Interviewer: The target is the chitobiose-specific regulator ChbR, an AraC-family protein from Enterobacteriaceae.

Its sequence is: MPPDVITAKTPMQIINEIRINFAKKQLEMTNYSVTDIAYEAGYSSPSLFIKTFKKMTSFTPNSYRKRLTEINE

The starting minibinder is: DESDEALAAAIRELVRTYRRQKRSGHISADRAQEGFARQLLAAADLYGVDPERFVRAVEEALRAVGEDPRVLEVYRRVARE

Backbone model:
Amino acid sequence: MPPDVITAKTPMQIINEIRINFAKKQLEMTNYSVTDIAYEAGYSSPSLFIKTFKKMTSFTPNSYRKRLTEINE
Amino acid sequence: DESDEALAAAIRELVRTYRRQKRSGHISADRAQEGFARQLLAAADLYGVDPERFVRAVEEALRAVGEDPRVLEVYRRVARE
């Protein structure tokens, strides 16, 4: 890949960052299901949300929520 | 202005998503509205633009697709919380 061509974010990168940042907050602040959060964030399917969330955060949504509980103990 | 254009395009897509989710039946219209407001808050936090300019861009995107800009009242409420 020519990395010198990728110096600014595309609209899709911006959207994914917004959606994932929103999803992190919902996982922290609510007990909403992963399915509901996926739709709230604007994903067409929970599967796409889970894949994107893991790609961007290194955690599945469920493991992200569990990690926060363990840290706060 | 290239970064501004990319953010403006992203805002337009967030508005389109909001419209779809209100009609989808997967979540209630109230949850779609709250989710949209909180995504706007996330956008403002991540991209740190002038708050007045950000709100105007969102209003323009809403009006362009015929959405009532009063949904921004929800955004202002959650931003205070």

Designer: All structures and binding outcomes here are computed predictions, not measurements.

Interviewer: True or false: glutamate in place of Ala6, with asparagine in place of Leu14, would boost the binder's affinity.

Designer: False; predicted affinity falls sharply. In the starting binder's first helix, Ala6 rests against target Pro11 and Leu14 against target Ile18. The variant has no reliable bound arrangement. Polar side chains probably suit this greasy surface poorly, though either mutation could be responsible. The starting design remains the baseline.

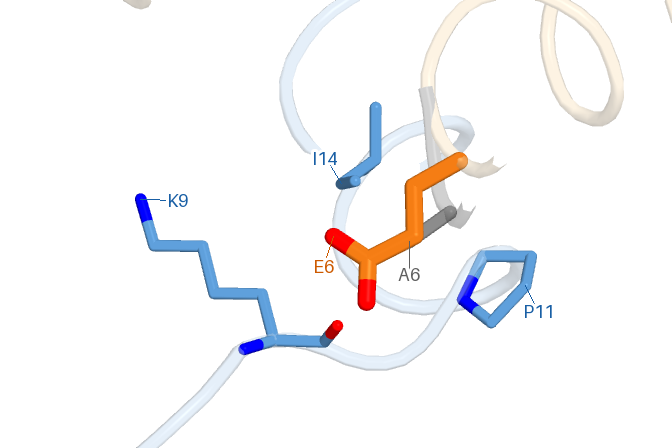
Glutamate in place of binder Ala6, overlaid on the earlier design's pose, with the old side chain gray, the new one orange, and target Lys9, Pro11 and Ile14 blue. Each close-up shows one of several predicted models, with close polar atoms joined by dashes; only those that persist from model to model count as bonds in the text.

Interviewer: Briefly: what do isoleucine in place of Ala9, tyrosine in place of Gln21 and histidine in place of Gln39 do to binding?

Designer: They impair it, as modelled. Ile9 keeps the contact with target Pro11, Tyr21 hydrogen-bonds to the backbone of target Tyr39, and His39 shifts a backbone hydrogen bond from target Glu40 to Ala41. However, binder loop residues His26 and Ile27 lose target Tyr39, which may outweigh the new bond.

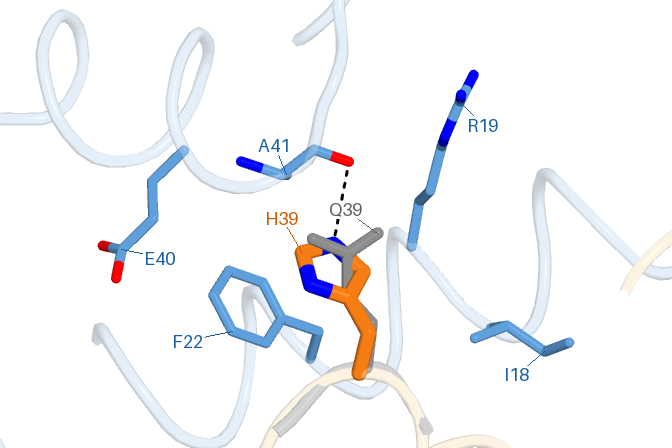
Histidine in place of binder Gln39, with target Phe22, Glu40 and Ala41.

Interviewer: What's the likely effect of valine in place of Ile27 and serine in place of Leu46?

Designer: A loss in predicted binding. Leu46, in the second helix, lies against target Glu17, Ile18 and Asn21, whereas serine only hydrogen-bonds to Asn21. Ile27 touches target Tyr39 and Glu40, while valine just grazes Glu40. Both mutations remove nonpolar surface, a plausible cost.

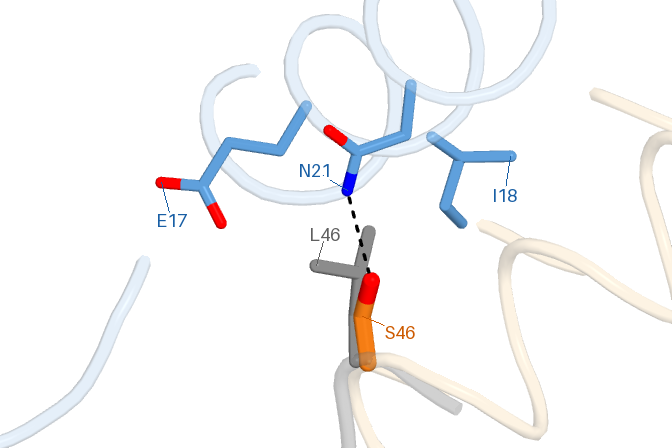
Serine in place of binder Leu46, with target Glu17, Ile18 and Asn21.

Interviewer: What is the expected affinity change with phenylalanine in place of Tyr47?

Designer: A predicted decrease. The tyrosine meets target Ile14 and Ile18 and hydrogen-bonds to target Glu17. Phenylalanine, lacking the hydroxyl, keeps only Ile14, and binder Ala6 and Ala9 come away from target Pro11. In this setting, the hydroxyl may help seat the binder.

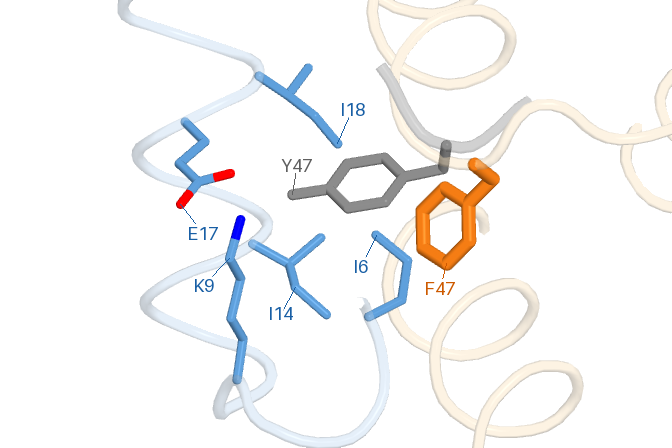
Phenylalanine in place of binder Tyr47, with target Ile14, Glu17 and Ile18.

Interviewer: Is binding lower or higher with isoleucine in place of Ala42?

Designer: Higher, by prediction. From the second helix, alanine reaches only target Asn21; isoleucine also reaches target Ile18 and Phe22. The larger side chain seems to fill spare room over a hydrophobic patch, even though binder Leu46 gives up Ile18 and Asn21. This variant becomes the baseline.

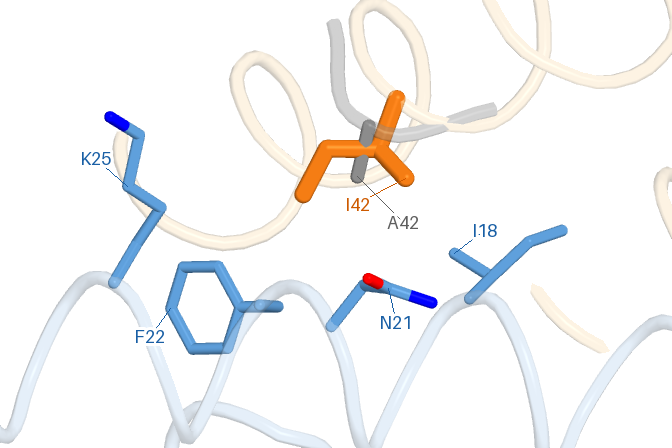
Isoleucine in place of binder Ala42, with target Ile18, Asn21 and Phe22.

Interviewer: True or false: valine in place of Ile27, with alanine in place of Gly35, would boost affinity.

Designer: True, computed affinity goes up. Gly35 hardly reaches target Phe22, but alanine's methyl group sits against both Phe22 and Glu40. Val27 keeps target Tyr39. Alanine also favors a helix more than glycine does, so it is a plausible source of the gain, but neither mutation is isolated. Both carry forward.

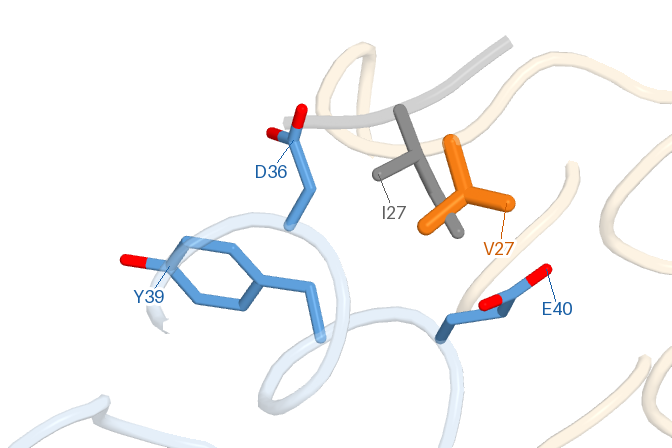
Valine in place of binder Ile27, with target Asp36, Tyr39 and Glu40.

Interviewer: Briefly: lysine in place of Leu7, aspartate in place of Ala10, and binding?

Designer: Severely impaired in the prediction. Leu7 brushes target Ile14, while lysine finds no lasting partner. Ala10 sits against target Ile14 and Ile15, and aspartate keeps only Ile15. Burying a charge against isoleucines is probably costly, although the lysine may contribute too.

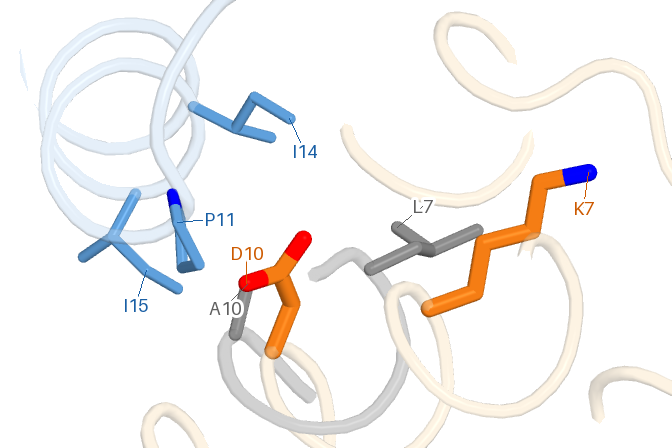
Aspartate in place of binder Ala10 and lysine in place of Leu7, with target Pro11, Ile14 and Ile15.

Interviewer: What's the likely effect of isoleucine in place of Ala10?

Designer: No real change in predicted binding. Isoleucine keeps target Ile14 and Ile15 and adds Pro11, but binder Ala6 and Ala9 lose that proline. The extra bulk appears to redistribute contact, and the baseline keeps alanine.

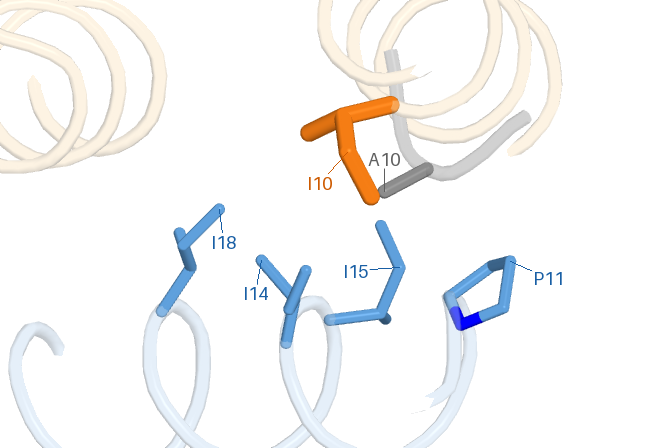
Isoleucine in place of binder Ala10, with target Pro11, Ile14 and Ile15.

Interviewer: What is the expected affinity change with arginine in place of Ser3?

Designer: None to speak of is predicted. Near the start of the first helix, serine only skims target Ala8, and arginine makes no persistent contact. Serine stays.

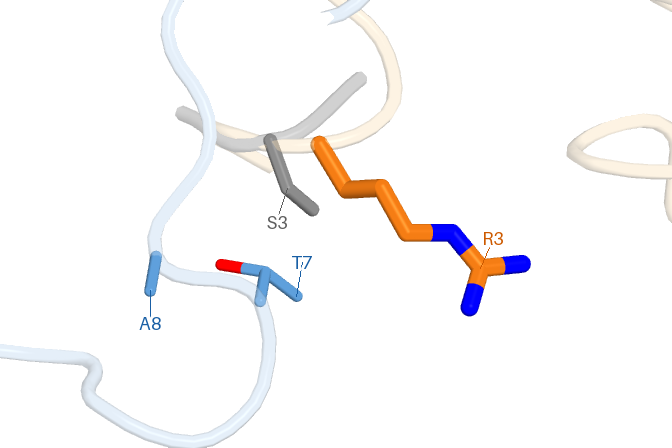
Arginine in place of binder Ser3, with target Thr7 and Ala8.

Interviewer: Is binding lower or higher with leucine in place of Ala6, leucine in place of Gln39 and phenylalanine in place of Tyr47?

Designer: Higher, as computed. Leu6 keeps target Pro11 and adds Ile14. Leu39 gives up a backbone hydrogen bond to target Ala41 and lies against target Ile18, Arg19 and Phe22. Phe47 loses target Lys9, Glu17 and Ile18, keeps Ile14 and gains Ile6. All three join the baseline. Since phenylalanine alone was unfavorable earlier, the leucines may offset its cost or change how it fits.

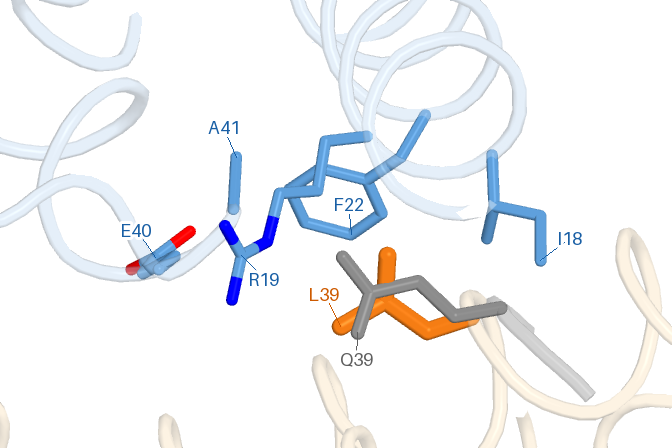
Leucine in place of binder Gln39, with target Ile18, Arg19 and Phe22.

Interviewer: True or false: serine in place of Asp1, arginine in place of Ser3 and glycine in place of Ala37 would boost affinity.

Designer: False; predicted affinity stays level. Binder positions 1 and 37 have no lasting target contact before or after. Arg3 reaches target Pro3, while binder Arg31 loses its salt bridge to target Asp36. The baseline is unchanged.

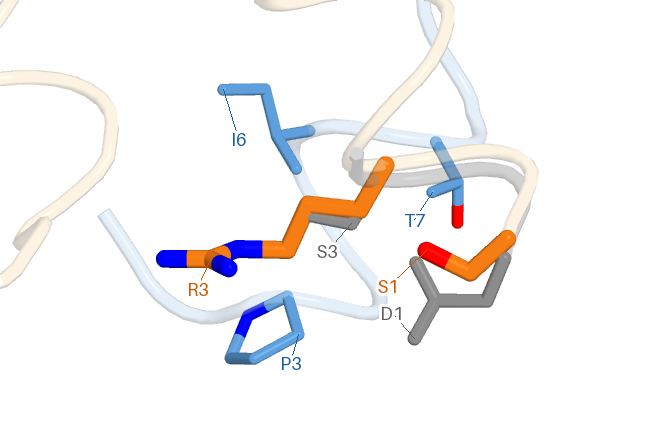
Arginine in place of binder Ser3 and serine in place of Asp1, with target Pro3, Ile6 and Thr7.

Interviewer: Briefly: how do threonine in place of Val27, isoleucine in place of Leu39 and arginine in place of Ala43 affect binding?

Designer: They greatly impair predicted binding. In the baseline, Val27 meets target Tyr39 and Glu40, and both Leu39 and Ala43 touch target Ile18. The variant cannot be placed on the target with confidence, so no new contacts explain the loss. A long, charged arginine may not fit where alanine sits, but the other mutations could also matter.

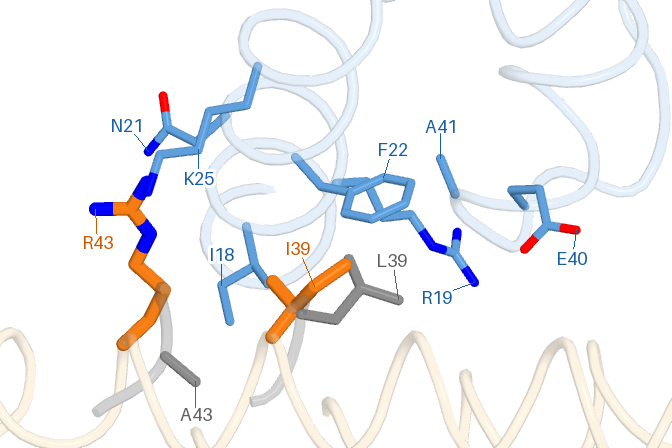
Isoleucine in place of binder Leu39 and arginine in place of Ala43, with target Ile18, Arg19 and Phe22.

Interviewer: What's the likely effect of arginine in place of His26?

Designer: Modelled binding is essentially the same. Either side chain leans on target Tyr39 from the binder's loop, which suggests some tolerance there. Histidine stays.

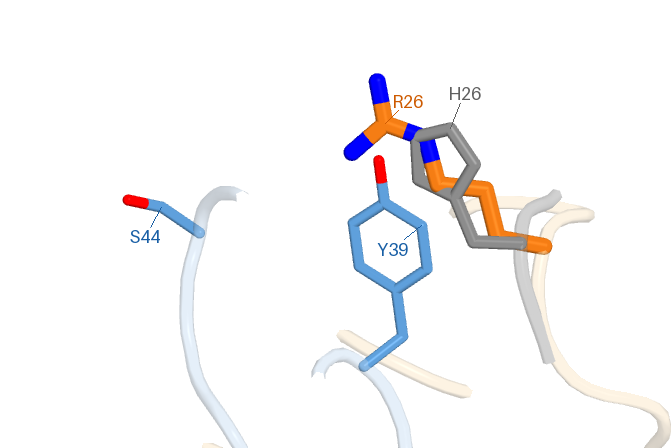
Arginine in place of binder His26, with target Tyr39 and Ser44.

Interviewer: What is the expected affinity change with phenylalanine in place of Glu13 and threonine in place of Arg31?

Designer: A computed decrease. Glu13 touches target Ile15 and pairs with target Arg19; phenylalanine touches both but cannot form the salt bridge. Arg31 bridges to target Asp36 and Glu40 and lies against Tyr32, while threonine merely touches Glu40. Losing complementary charges is the likely cost, at either site or both.

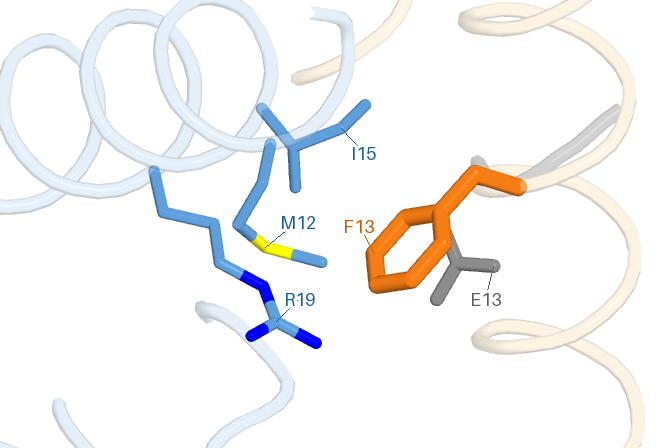
Phenylalanine in place of binder Glu13, with target Met12, Ile15 and Arg19.

Interviewer: Is binding lower or higher with tyrosine in place of Arg31?

Designer: Much lower, by prediction. Tyrosine hydrogen-bonds to target Glu40, but the salt bridges and the contact with target Tyr32 disappear. Binder Val27 also loses target Tyr39 and Glu40. Together with the threonine variant, this suggests that the acidic patch wants a positive charge. A bulky ring may also dislodge the neighboring loop.

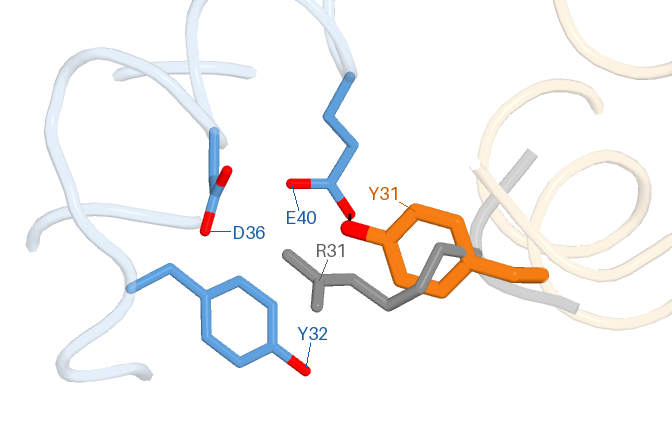
Tyrosine in place of binder Arg31, with target Tyr32, Asp36 and Glu40.

Interviewer: True or false: arginine in place of Ser3, alone on the current baseline, would boost affinity.

Designer: False; computed affinity holds steady. Serine grazes target Ile6 and Thr7, while arginine settles against target Pro3 and Ile6. These peripheral contacts seem to add little, so serine remains.

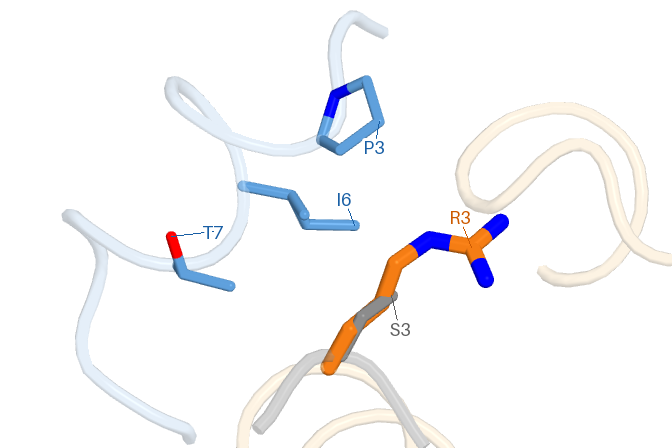
Arginine in place of binder Ser3, with target Pro3, Ile6 and Thr7.

Interviewer: Briefly: arginine in place of Val27, glycine in place of Leu46, and binding?

Designer: Impaired, as modelled. Arg27 trades valine's contact with target Tyr39 for salt bridges to target Asp36 and Glu40. Glycine loses leucine's hold on target Met1, Ile6 and Ile18, and may loosen the helix. Those losses could outweigh the new charge pairs, although the mutations' effects are not separated. Neither is kept.

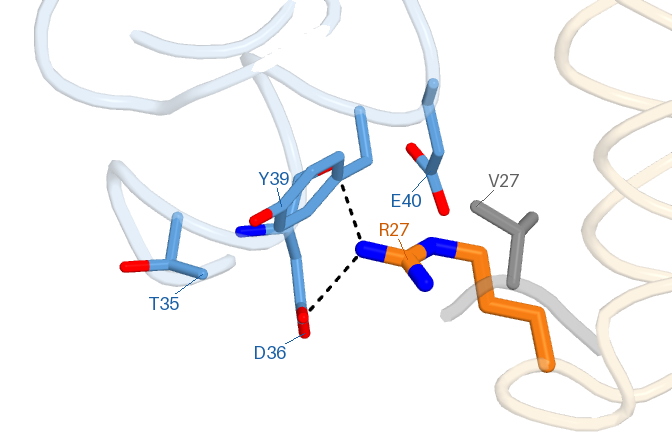
Arginine in place of binder Val27, with target Asp36, Tyr39 and Glu40.

Interviewer: Which design is best overall?

Designer: The one with leucine in place of Ala6, valine in place of Ile27, alanine in place of Gly35, leucine in place of Gln39, isoleucine in place of Ala42 and phenylalanine in place of Tyr47. Its predicted binding is far better than the starting design's, and its interface is modelled with confidence.

Its sequence is: DESDELLAAAIRELVRTYRRQKRSGHVSADRAQEAFARLLLIAADLFGVDPERFVRAVEEALRAVGEDPRVLEVYRRVARE

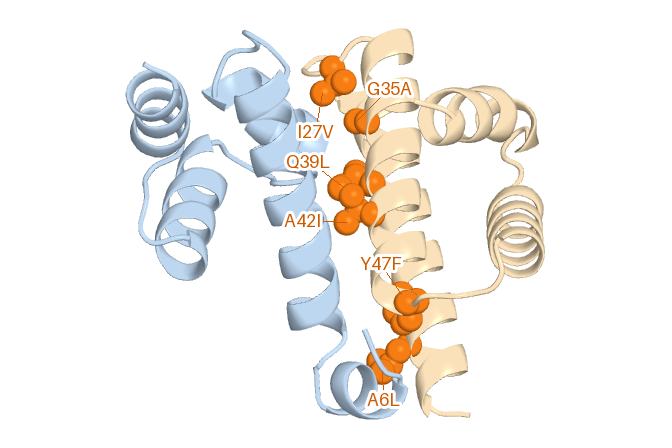
The whole final complex, with the target pale blue, the binder pale orange and the side chains that differ from the start as orange spheres.

Interviewer: What does this target want from a binder?

Designer: The predictions favor nonpolar cover over target Ile18 and Phe22, supplied by binder Ala35, Leu39, Ile42, Ala43 and Leu46. Of the retained mutations, only Ile42 shows a gain on its own. Binder Leu6 and Phe47 extend that cover to target Ile14, while His26 and Val27 rest on target Tyr39.

They also favor matching charges alongside that patch, most clearly binder Arg31 against target Asp36 and Glu40, and possibly binder Glu13 against target Arg19. Arginine at binder position 3 or 26, or isoleucine at 10, brings no predicted benefit.

They disfavor giving up Arg31. With less certainty, because those mutations come in combinations, they also disfavor shrinking Leu46 or putting charged or polar side chains at binder positions 6, 10, 14 and 43, which face the target's hydrophobic surface.